Interviewer: The target is a plant bHLH transcription factor ACT-like domain-containing protein from commelinids.

Target sequence: MSIIADASTYIKDLKQKIARLNQEIASAEDADNSPLVSVEALETGFLINVFVDNSSPGLLASILEAFDHLGLTVLEARASCTGTFRLEAVGGEADDEGLINAYAVEQAVLQAIRNYP

Starting minibinder: KKKKKKKKKKKKKIKKIIKLIKKIVKIVAKNAGKGNKKKVLLRVVSVFTEIQALAKELNLTLVFTYRATDSTVRVKIYVTPNPNNQ

Here is the predicted structure of the unmutated complex.
């Protein structure tokens, strides 16, 4: 277990990540006048990507509460909260989601974004 | 006077962010190895929301990372100034 608030090391890593993220953002931004949600089914879960133009405090919590409501177990998550919001998450299926599919996850995430002011 | 007061106010908010990050450390440490990762994540993220509100007031960028394995939960929070590039 560790939590590290390491701004200096992160600034160094951030410059490298900015170059790579600019390539990925350029392909995503061409579609972006509204929230962008992409959900891919994996062998035992989902890969979830979210991009929102206007990040608000608590948006991450709203989305993760939606995952909990669906019974998804979050295995990995990475969120960037600037003027924009980006989330990349991997969620595993819980044992009681008979109706959980990629579409249901996508709709729950979109609803969480729209319900959040 | 106003610049000194504004700088002192900003320092207070940064100190509160650090205190909230330490609270997250305690939540993760208290629940490590208990297998209740879903509850840990939701509790951590509720504290992160408080951090996010303060960071917005200070024009800071936050990166939140979370990883859970069978036996561990790892949370990292990076705080950097916005590039101010609008």
């Amino acid at each position: 277990m560790s939590i590290i608030a390491d701004a200096s090391t992160y600034i160094k890593d951030l410059k490298q990540k900015i170059a790579r993220l600019n390539q990925e953002i350029a392909s995503a931004e061409d579609a972006d006048n509204s929230p962008l949600v992409s959900v891919e089914a994996l062998e035992t879960g989902f890969l979830i990507n979210v991009f929102v133009d206007n990040s608000s405090p608590g948006l991450l919590a709203s989305i993760l509460e939606a995952f909990d409501h669906l019974g998804l177990t979050v295995l990995e998550a990475r969120a960037s909260c600037t003027g924009t919001f980006r989330l990349e998450a991997v969620g595993g299926e819980a044992d009681d989601e008979g109706l959980i599919n990629a579409y249901a996850v996508e709709q729950a995430v979109l609803q969480a974004i729209r319900n959040y002011p | 006077k106003k610049k000194k007061k504004k700088k002192k106010k900003k320092k207070k908010k940064i100190k509160k962010i650090i205190k909230l990050i330490k609270k997250i450390v305690k939540i993760v440490a208290k629940n490590a190895g208990k297998g209740n990762k879903k509850k840990v994540l939701l509790r951590v993220v509720s504290v992160f929301t408080e951090i996010q509100a303060l960071a917005k007031e200070l024009n800071l960028t936050l990166v939140f990372t979370y990883r859970a394995t069978d036996s561990t939960v790892r949370v990292k929070i990076y705080v950097t100034p916005n590039p101010n590039n609008q």

Designer: All structures and binding effects here come from computation, not measurement.

Interviewer: In the first trial, does T to E at binder position 61 raise, lower or preserve binding?

Designer: It is predicted to preserve it. Either side chain rests against T82 in a target loop, so this binder strand position seems to tolerate a charge. The starting design remains the parent, the best so far.

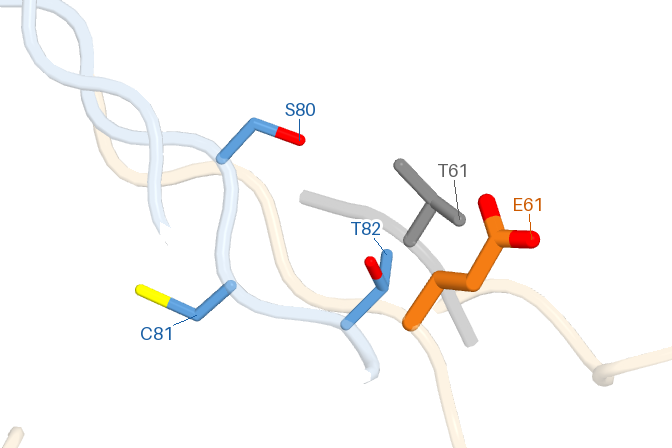
T to E at position 61 near target S80, C81 and T82, with the old side chain gray, the new orange and the target blue. Each close-up shows one of several predicted models, with close polar atoms joined by dashes; a bond that most other predictions lack is treated as absent in the text.

Interviewer: Does K to A at position 56 make a better or worse binder?

Designer: Neither, by prediction. This helix lysine only grazes target S55 and P57, so little seems lost when alanine makes no steady contact. Binder L42 also leaves target L64, without evident cost.

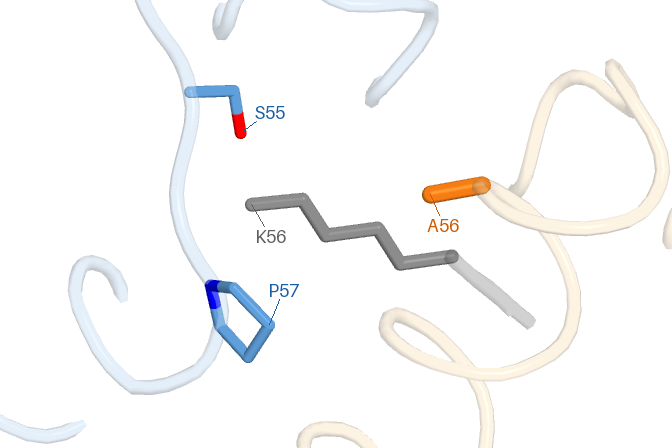
K to A at position 56, with target S55 and P57.

Interviewer: Suppose we swap in K to R at position 38 and A to K at position 53. An upgrade?

Designer: Yes, a predicted upgrade, and the new parent. On the binder's helix, R38 keeps the salt bridge to target D68, and K53 lies against target P57 as alanine did. Binder Q52 loses its hydrogen bond to the target's S56 backbone and its contact with C81. These contacts don't explain the gain, and neither substitution can take sole credit.

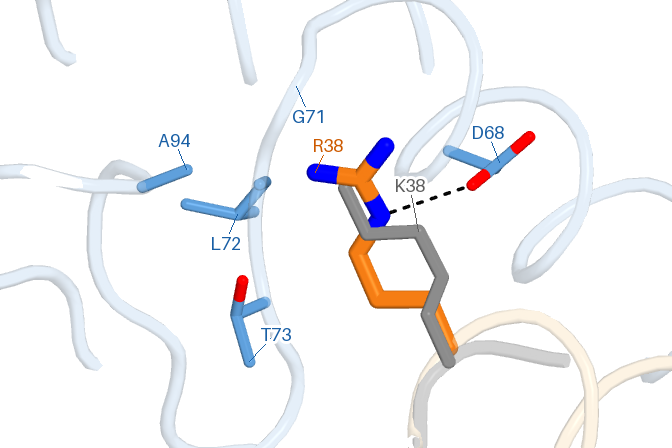
K to R at position 38, with target D68, G71, L72 and T73.

Interviewer: What happens with L to P at position 62?

Designer: Predicted binding deteriorates. Proline keeps the backbone hydrogen bond to target C81 and adds packing there, but binder T65 loses target R78. Proline's constrained backbone may distort the binder strand that pairs with the target's.

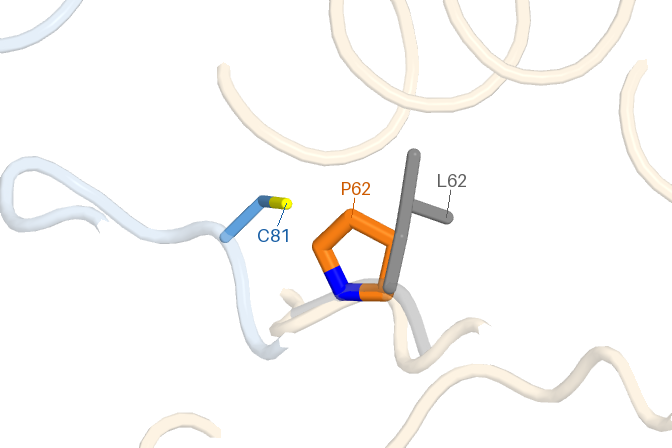
L to P at position 62, with target C81.

Interviewer: Following R to Q at position 38, how does the binder compare with the parent?

Designer: It is expected to bind comparably. Glutamine trades the salt bridge for packing against target D68, and binder Y66 gains contact with target L75. The charge pair appears dispensable, though the parent keeps R38.

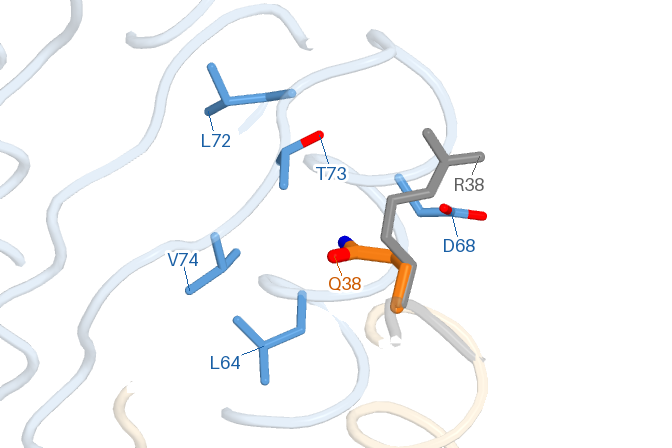
R to Q at position 38, with the old binder overlaid on the new pose near target L64, D68 and V74.

Interviewer: Do R to A at position 38 and T to I at position 49 raise, lower or preserve binding?

Designer: They lower it sharply in the prediction, and the binder shifts on the target. A38 hardly reaches target D68, while helix position 49 moves from target P57 to G58. Alanine may be too short, or isoleucine too bulky beside that loop; this trial cannot separate the two.

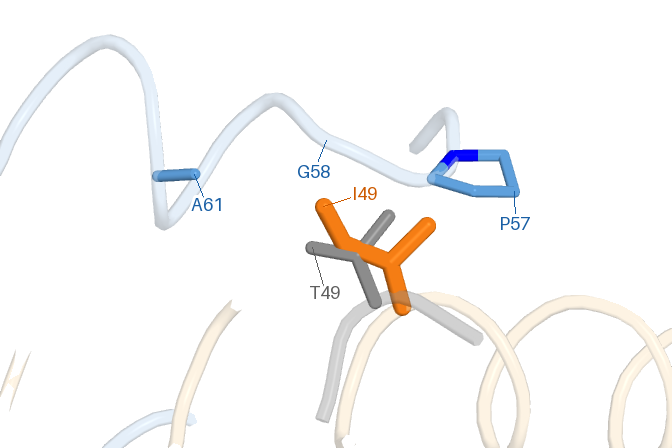
T to I at position 49, with target P57, G58 and A61.

Interviewer: Do L to V at position 42 and F to Y at position 64 make a better or worse binder?

Designer: A far worse one, computationally, with no reliable placement on the target. In the parent, L42 lies against L64, E65 and D68 of the target helix, while F64 packs on target L60 and hydrogen-bonds to A79 through the backbone. Valine's shorter reach or tyrosine's hydroxyl in a greasy spot could be responsible, but that is conjecture.

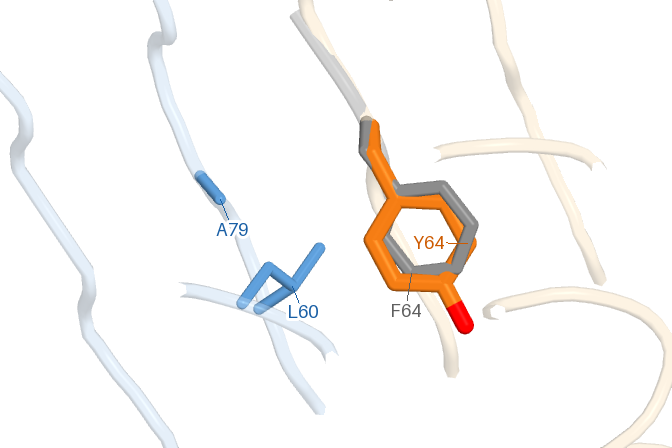
F to Y at position 64, overlaid on the parent's pose beside target L60 and A79.

Interviewer: Would Q to L at position 52 with V to H at position 63 be an upgrade?

Designer: No, a large predicted downgrade. L52 keeps target P57 and adds C81. However, H63 gives up valine's packing on target R78 and only skims A79 and S80, and binder T65 loses R78 too. The strand pairing may loosen, or position 52 may need a polar group.

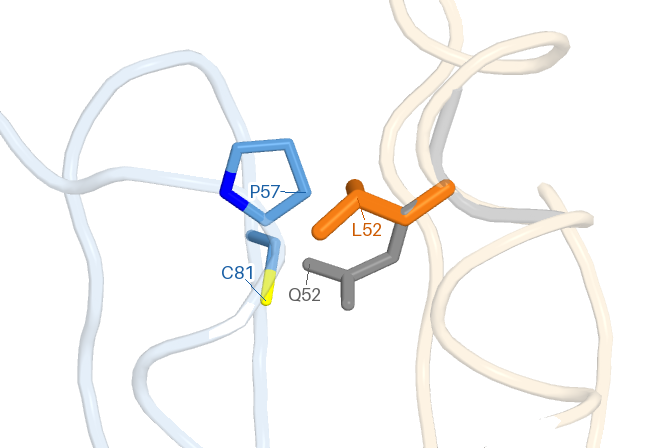
Q to L at position 52, with the old binder overlaid on the new pose near target P57 and C81.

Interviewer: What happens with K to L at position 53 and K to N at position 56?

Designer: Modelled binding deteriorates. L53 still packs on target P57, and N56 brushes it much as lysine did. Farther off, binder F64 gains packing on target A79, but binder L42 loses target L64, E65 and D68, suggesting the helix sits less snugly.

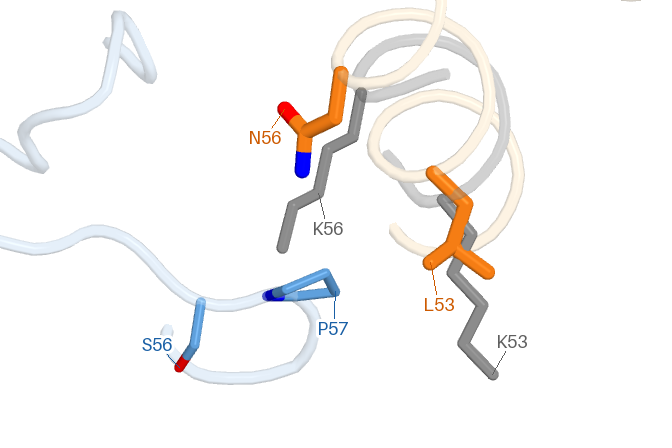
K to L at position 53 and K to N at position 56, with target S56 and P57.

Interviewer: Following Q to E at position 52, how does the binder compare?

Designer: It is predicted to bind better, and becomes the parent. Glutamate keeps the packing on target P57 and adds a hydrogen bond to the backbone of G58. A carboxylate is a good acceptor for an exposed backbone NH, which plausibly outweighs binder T49 losing its packing on P57.

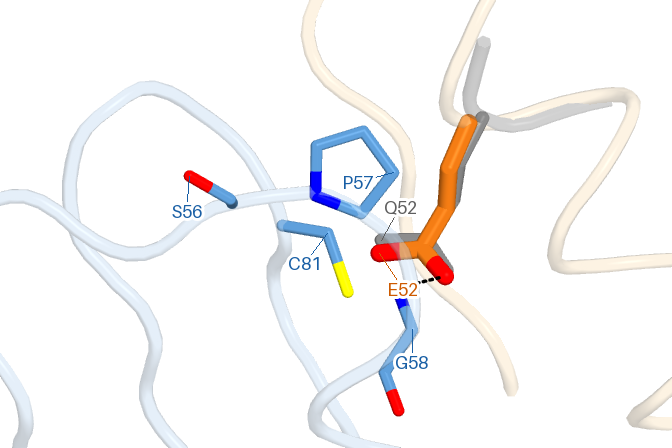
Q to E at position 52, with target S56, P57, G58 and C81.

Interviewer: Does V to T at position 63 raise, lower or preserve binding?

Designer: It is computed to preserve it. In this parent, valine only skims target R78, A79 and S80, and the similarly shaped threonine skims A79. Binder R38 picks up target G71 and T73, to no clear benefit.

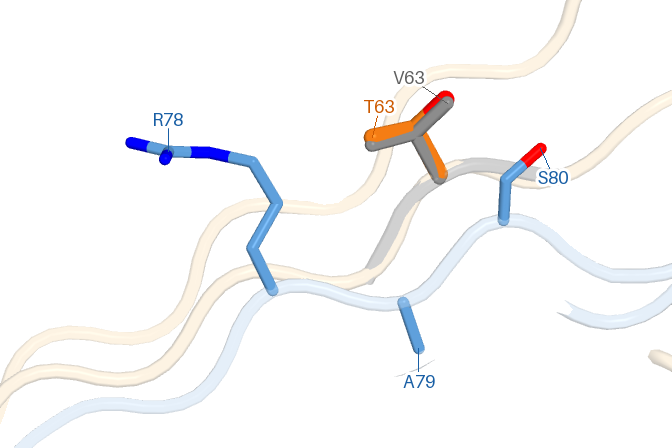
V to T at position 63, with target R78, A79 and S80.

Interviewer: On this parent, does T to E at position 61 make a better or worse binder?

Designer: Neither; the prediction stays comparable. Glutamate again takes over threonine's contact with target T82, and binder R38's added contacts with target G71 and T73 make no evident difference.

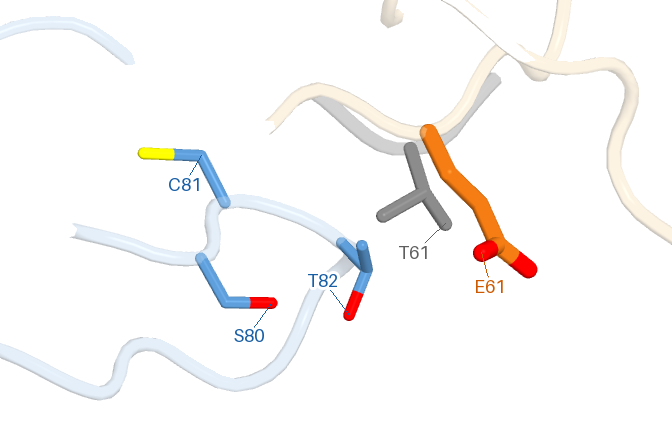
T to E at position 61, with target S80, C81 and T82.

Interviewer: Suppose T to E at position 61 comes with A to Q at position 68. An upgrade?

Designer: No, a predicted wash. E61 still rests on target T82, and Q68 keeps alanine's backbone hydrogen bond to target L75. That bond involves only the main chain, which probably explains the tolerance.

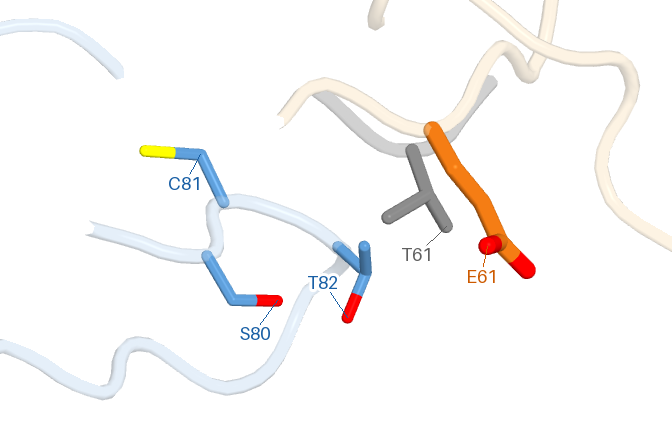
T to E at position 61, beside target S80, C81 and T82.

Interviewer: What happens with K to N at position 56 alone?

Designer: Predicted binding stays level, although lysine's packing on target P57 fades to a light touch. This points toward K to L at position 53 as the trouble in the earlier pair, though the parent has since changed.

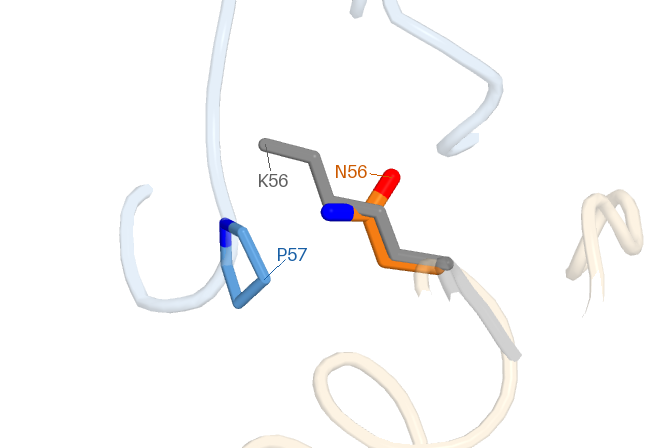
K to N at position 56, with the old binder overlaid on the new pose near target P57.

Interviewer: Following T to W at position 61, how does the binder compare?

Designer: It is expected to bind comparably. Tryptophan packs on target S80 and C81 instead of T82, while binder L60 gains a backbone hydrogen bond to T82. The large ring seems to rearrange contacts without a net gain.

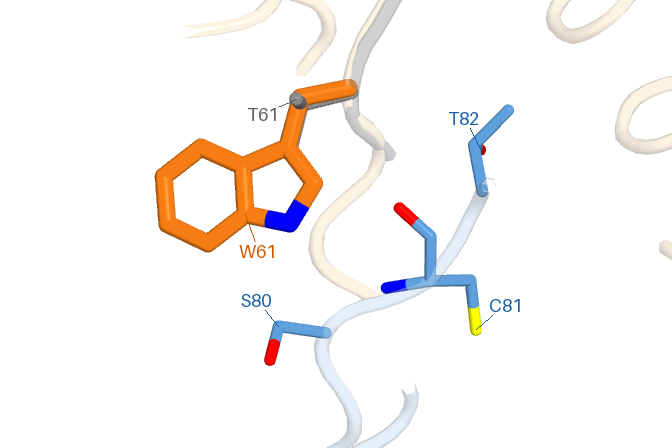
T to W at position 61, with target S80, C81 and T82.

Interviewer: Do L to R at position 42 and L to P at position 62 raise, lower or preserve binding?

Designer: They lower it in the model. R42 makes no lasting contact where leucine touched target L64, E65 and D68, despite those acidic residues. P62 keeps its bond to target C81, but binder T65 again loses target R78. Proline alone was already unfavorable, so arginine's share is unclear.

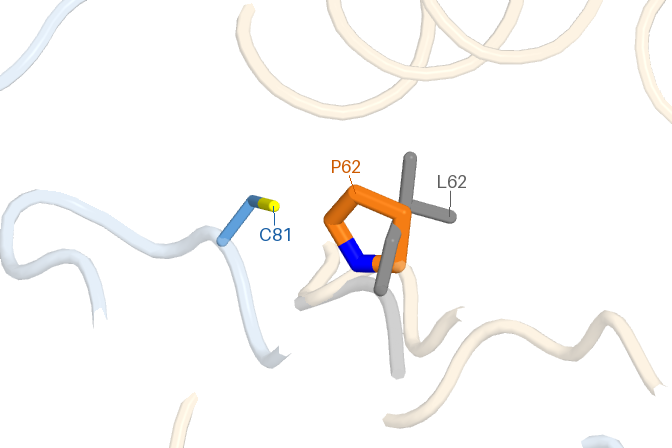
L to P at position 62, with the old binder overlaid on the new pose near target C81.

Interviewer: Does L to Y at position 41 with L to P at position 62 make a better or worse binder?

Designer: A worse one, by prediction. On the binder helix, Y41 keeps leucine's packing on target L64 and V74 and adds a hydrogen bond to the V74 backbone. But binder R38 loses its salt bridge to target D68, and with P62, binder T65 once more loses target R78. Any benefit from tyrosine fails to offset the likely cost of proline.

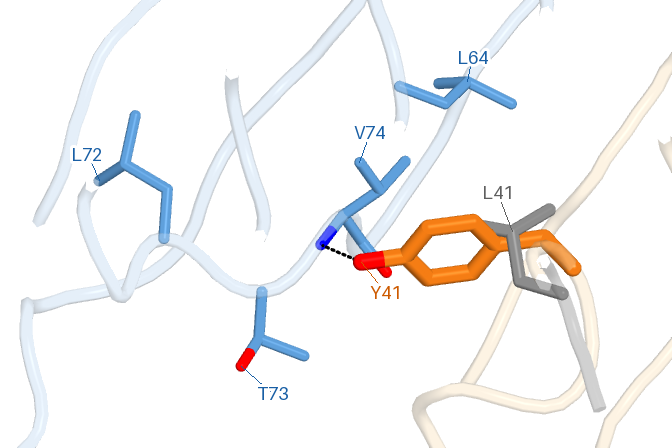
L to Y at position 41, with target L64, L72, T73 and V74.

Interviewer: Would V to L at position 63 with T to H at position 65 be an upgrade?

Designer: No, the model calls it a wash. L63 now packs on target S80, and H65 keeps target R78 while hydrogen-bonding to E76. Meanwhile binder L42, T61 and R67 lose packing on target L64, T82 and E76, respectively. Gains and losses may cancel.

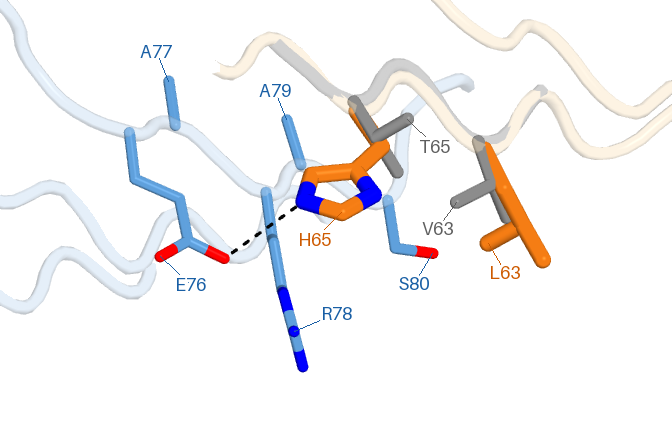
V to L at position 63 and T to H at position 65, along target E76 through S80.

Interviewer: What happens with T to I at position 49 and L to Q at position 62?

Designer: Predicted binding deteriorates greatly. I49 packs on target A61, which threonine only brushed, and Q62 keeps the backbone bond to target C81, but binder V45 loses target L60. Isoleucine may push the helices apart, as both designs carrying it fare badly, yet it never appears alone. Losing leucine at position 62 could also matter.

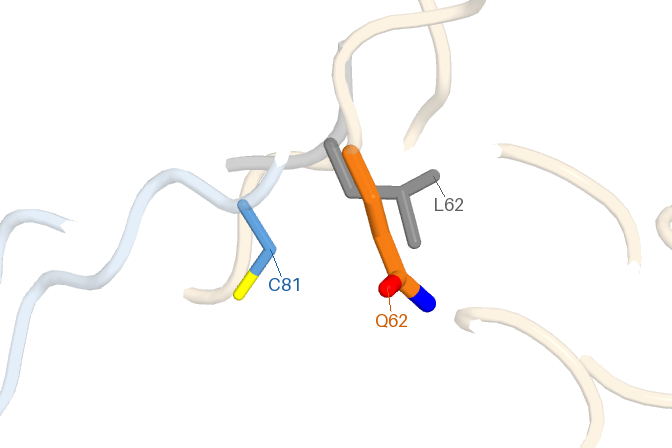
L to Q at position 62, with the old binder overlaid on the new pose near target C81.

Interviewer: Which design comes out best overall?

Designer: The one carrying K to R at position 38, Q to E at position 52 and A to K at position 53. It is predicted to bind far better than the start, with a confidently modelled interface.

Final sequence: KKKKKKKKKKKKKIKKIIKLIKKIVKIVAKNAGKGNKRKVLLRVVSVFTEIEKLAKELNLTLVFTYRATDSTVRVKIYVTPNPNNQ

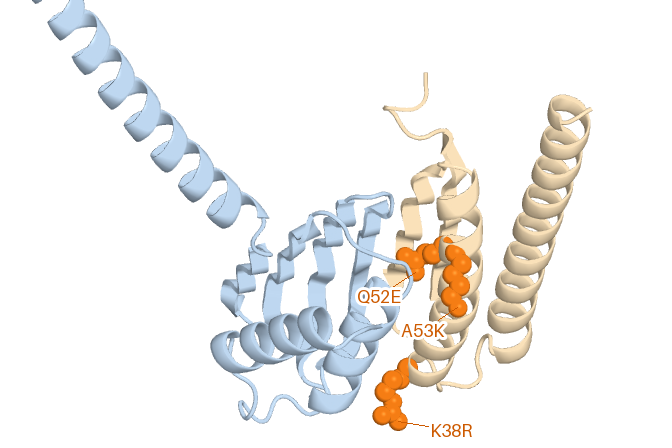
The final complex, with the target pale blue, the binder pale orange and the changed side chains as orange spheres.

Interviewer: So what does this target want from a binder?

Designer: The predictions favor a strand paired with the target's strand and a helix covering the hydrophobic surface beside it. Binder L62, F64, Y66 and A68 make backbone hydrogen bonds to target C81, A79, A77 and L75. Nonpolar binder L41, L42, V45 and F48, helped by F64 and Y66, cover target L60, A61, L64, V74 and C81.

Around that core, they favor glutamate at binder position 52 for the target's G58 backbone, lysine at 53 against target P57, and a long polar side chain at 38, arginine or glutamine, toward target D68. Binder positions 56, 61 and 68 tolerate the changes tried, and 63 accepts threonine or leucine.

They argue most clearly against proline at binder position 62. Alanine at 38, valine or arginine at 42, isoleucine at 49, leucine at 52 or 53, glutamine at 62, histidine at 63 and tyrosine at 64 also warrant caution, though each is seen only alongside another substitution.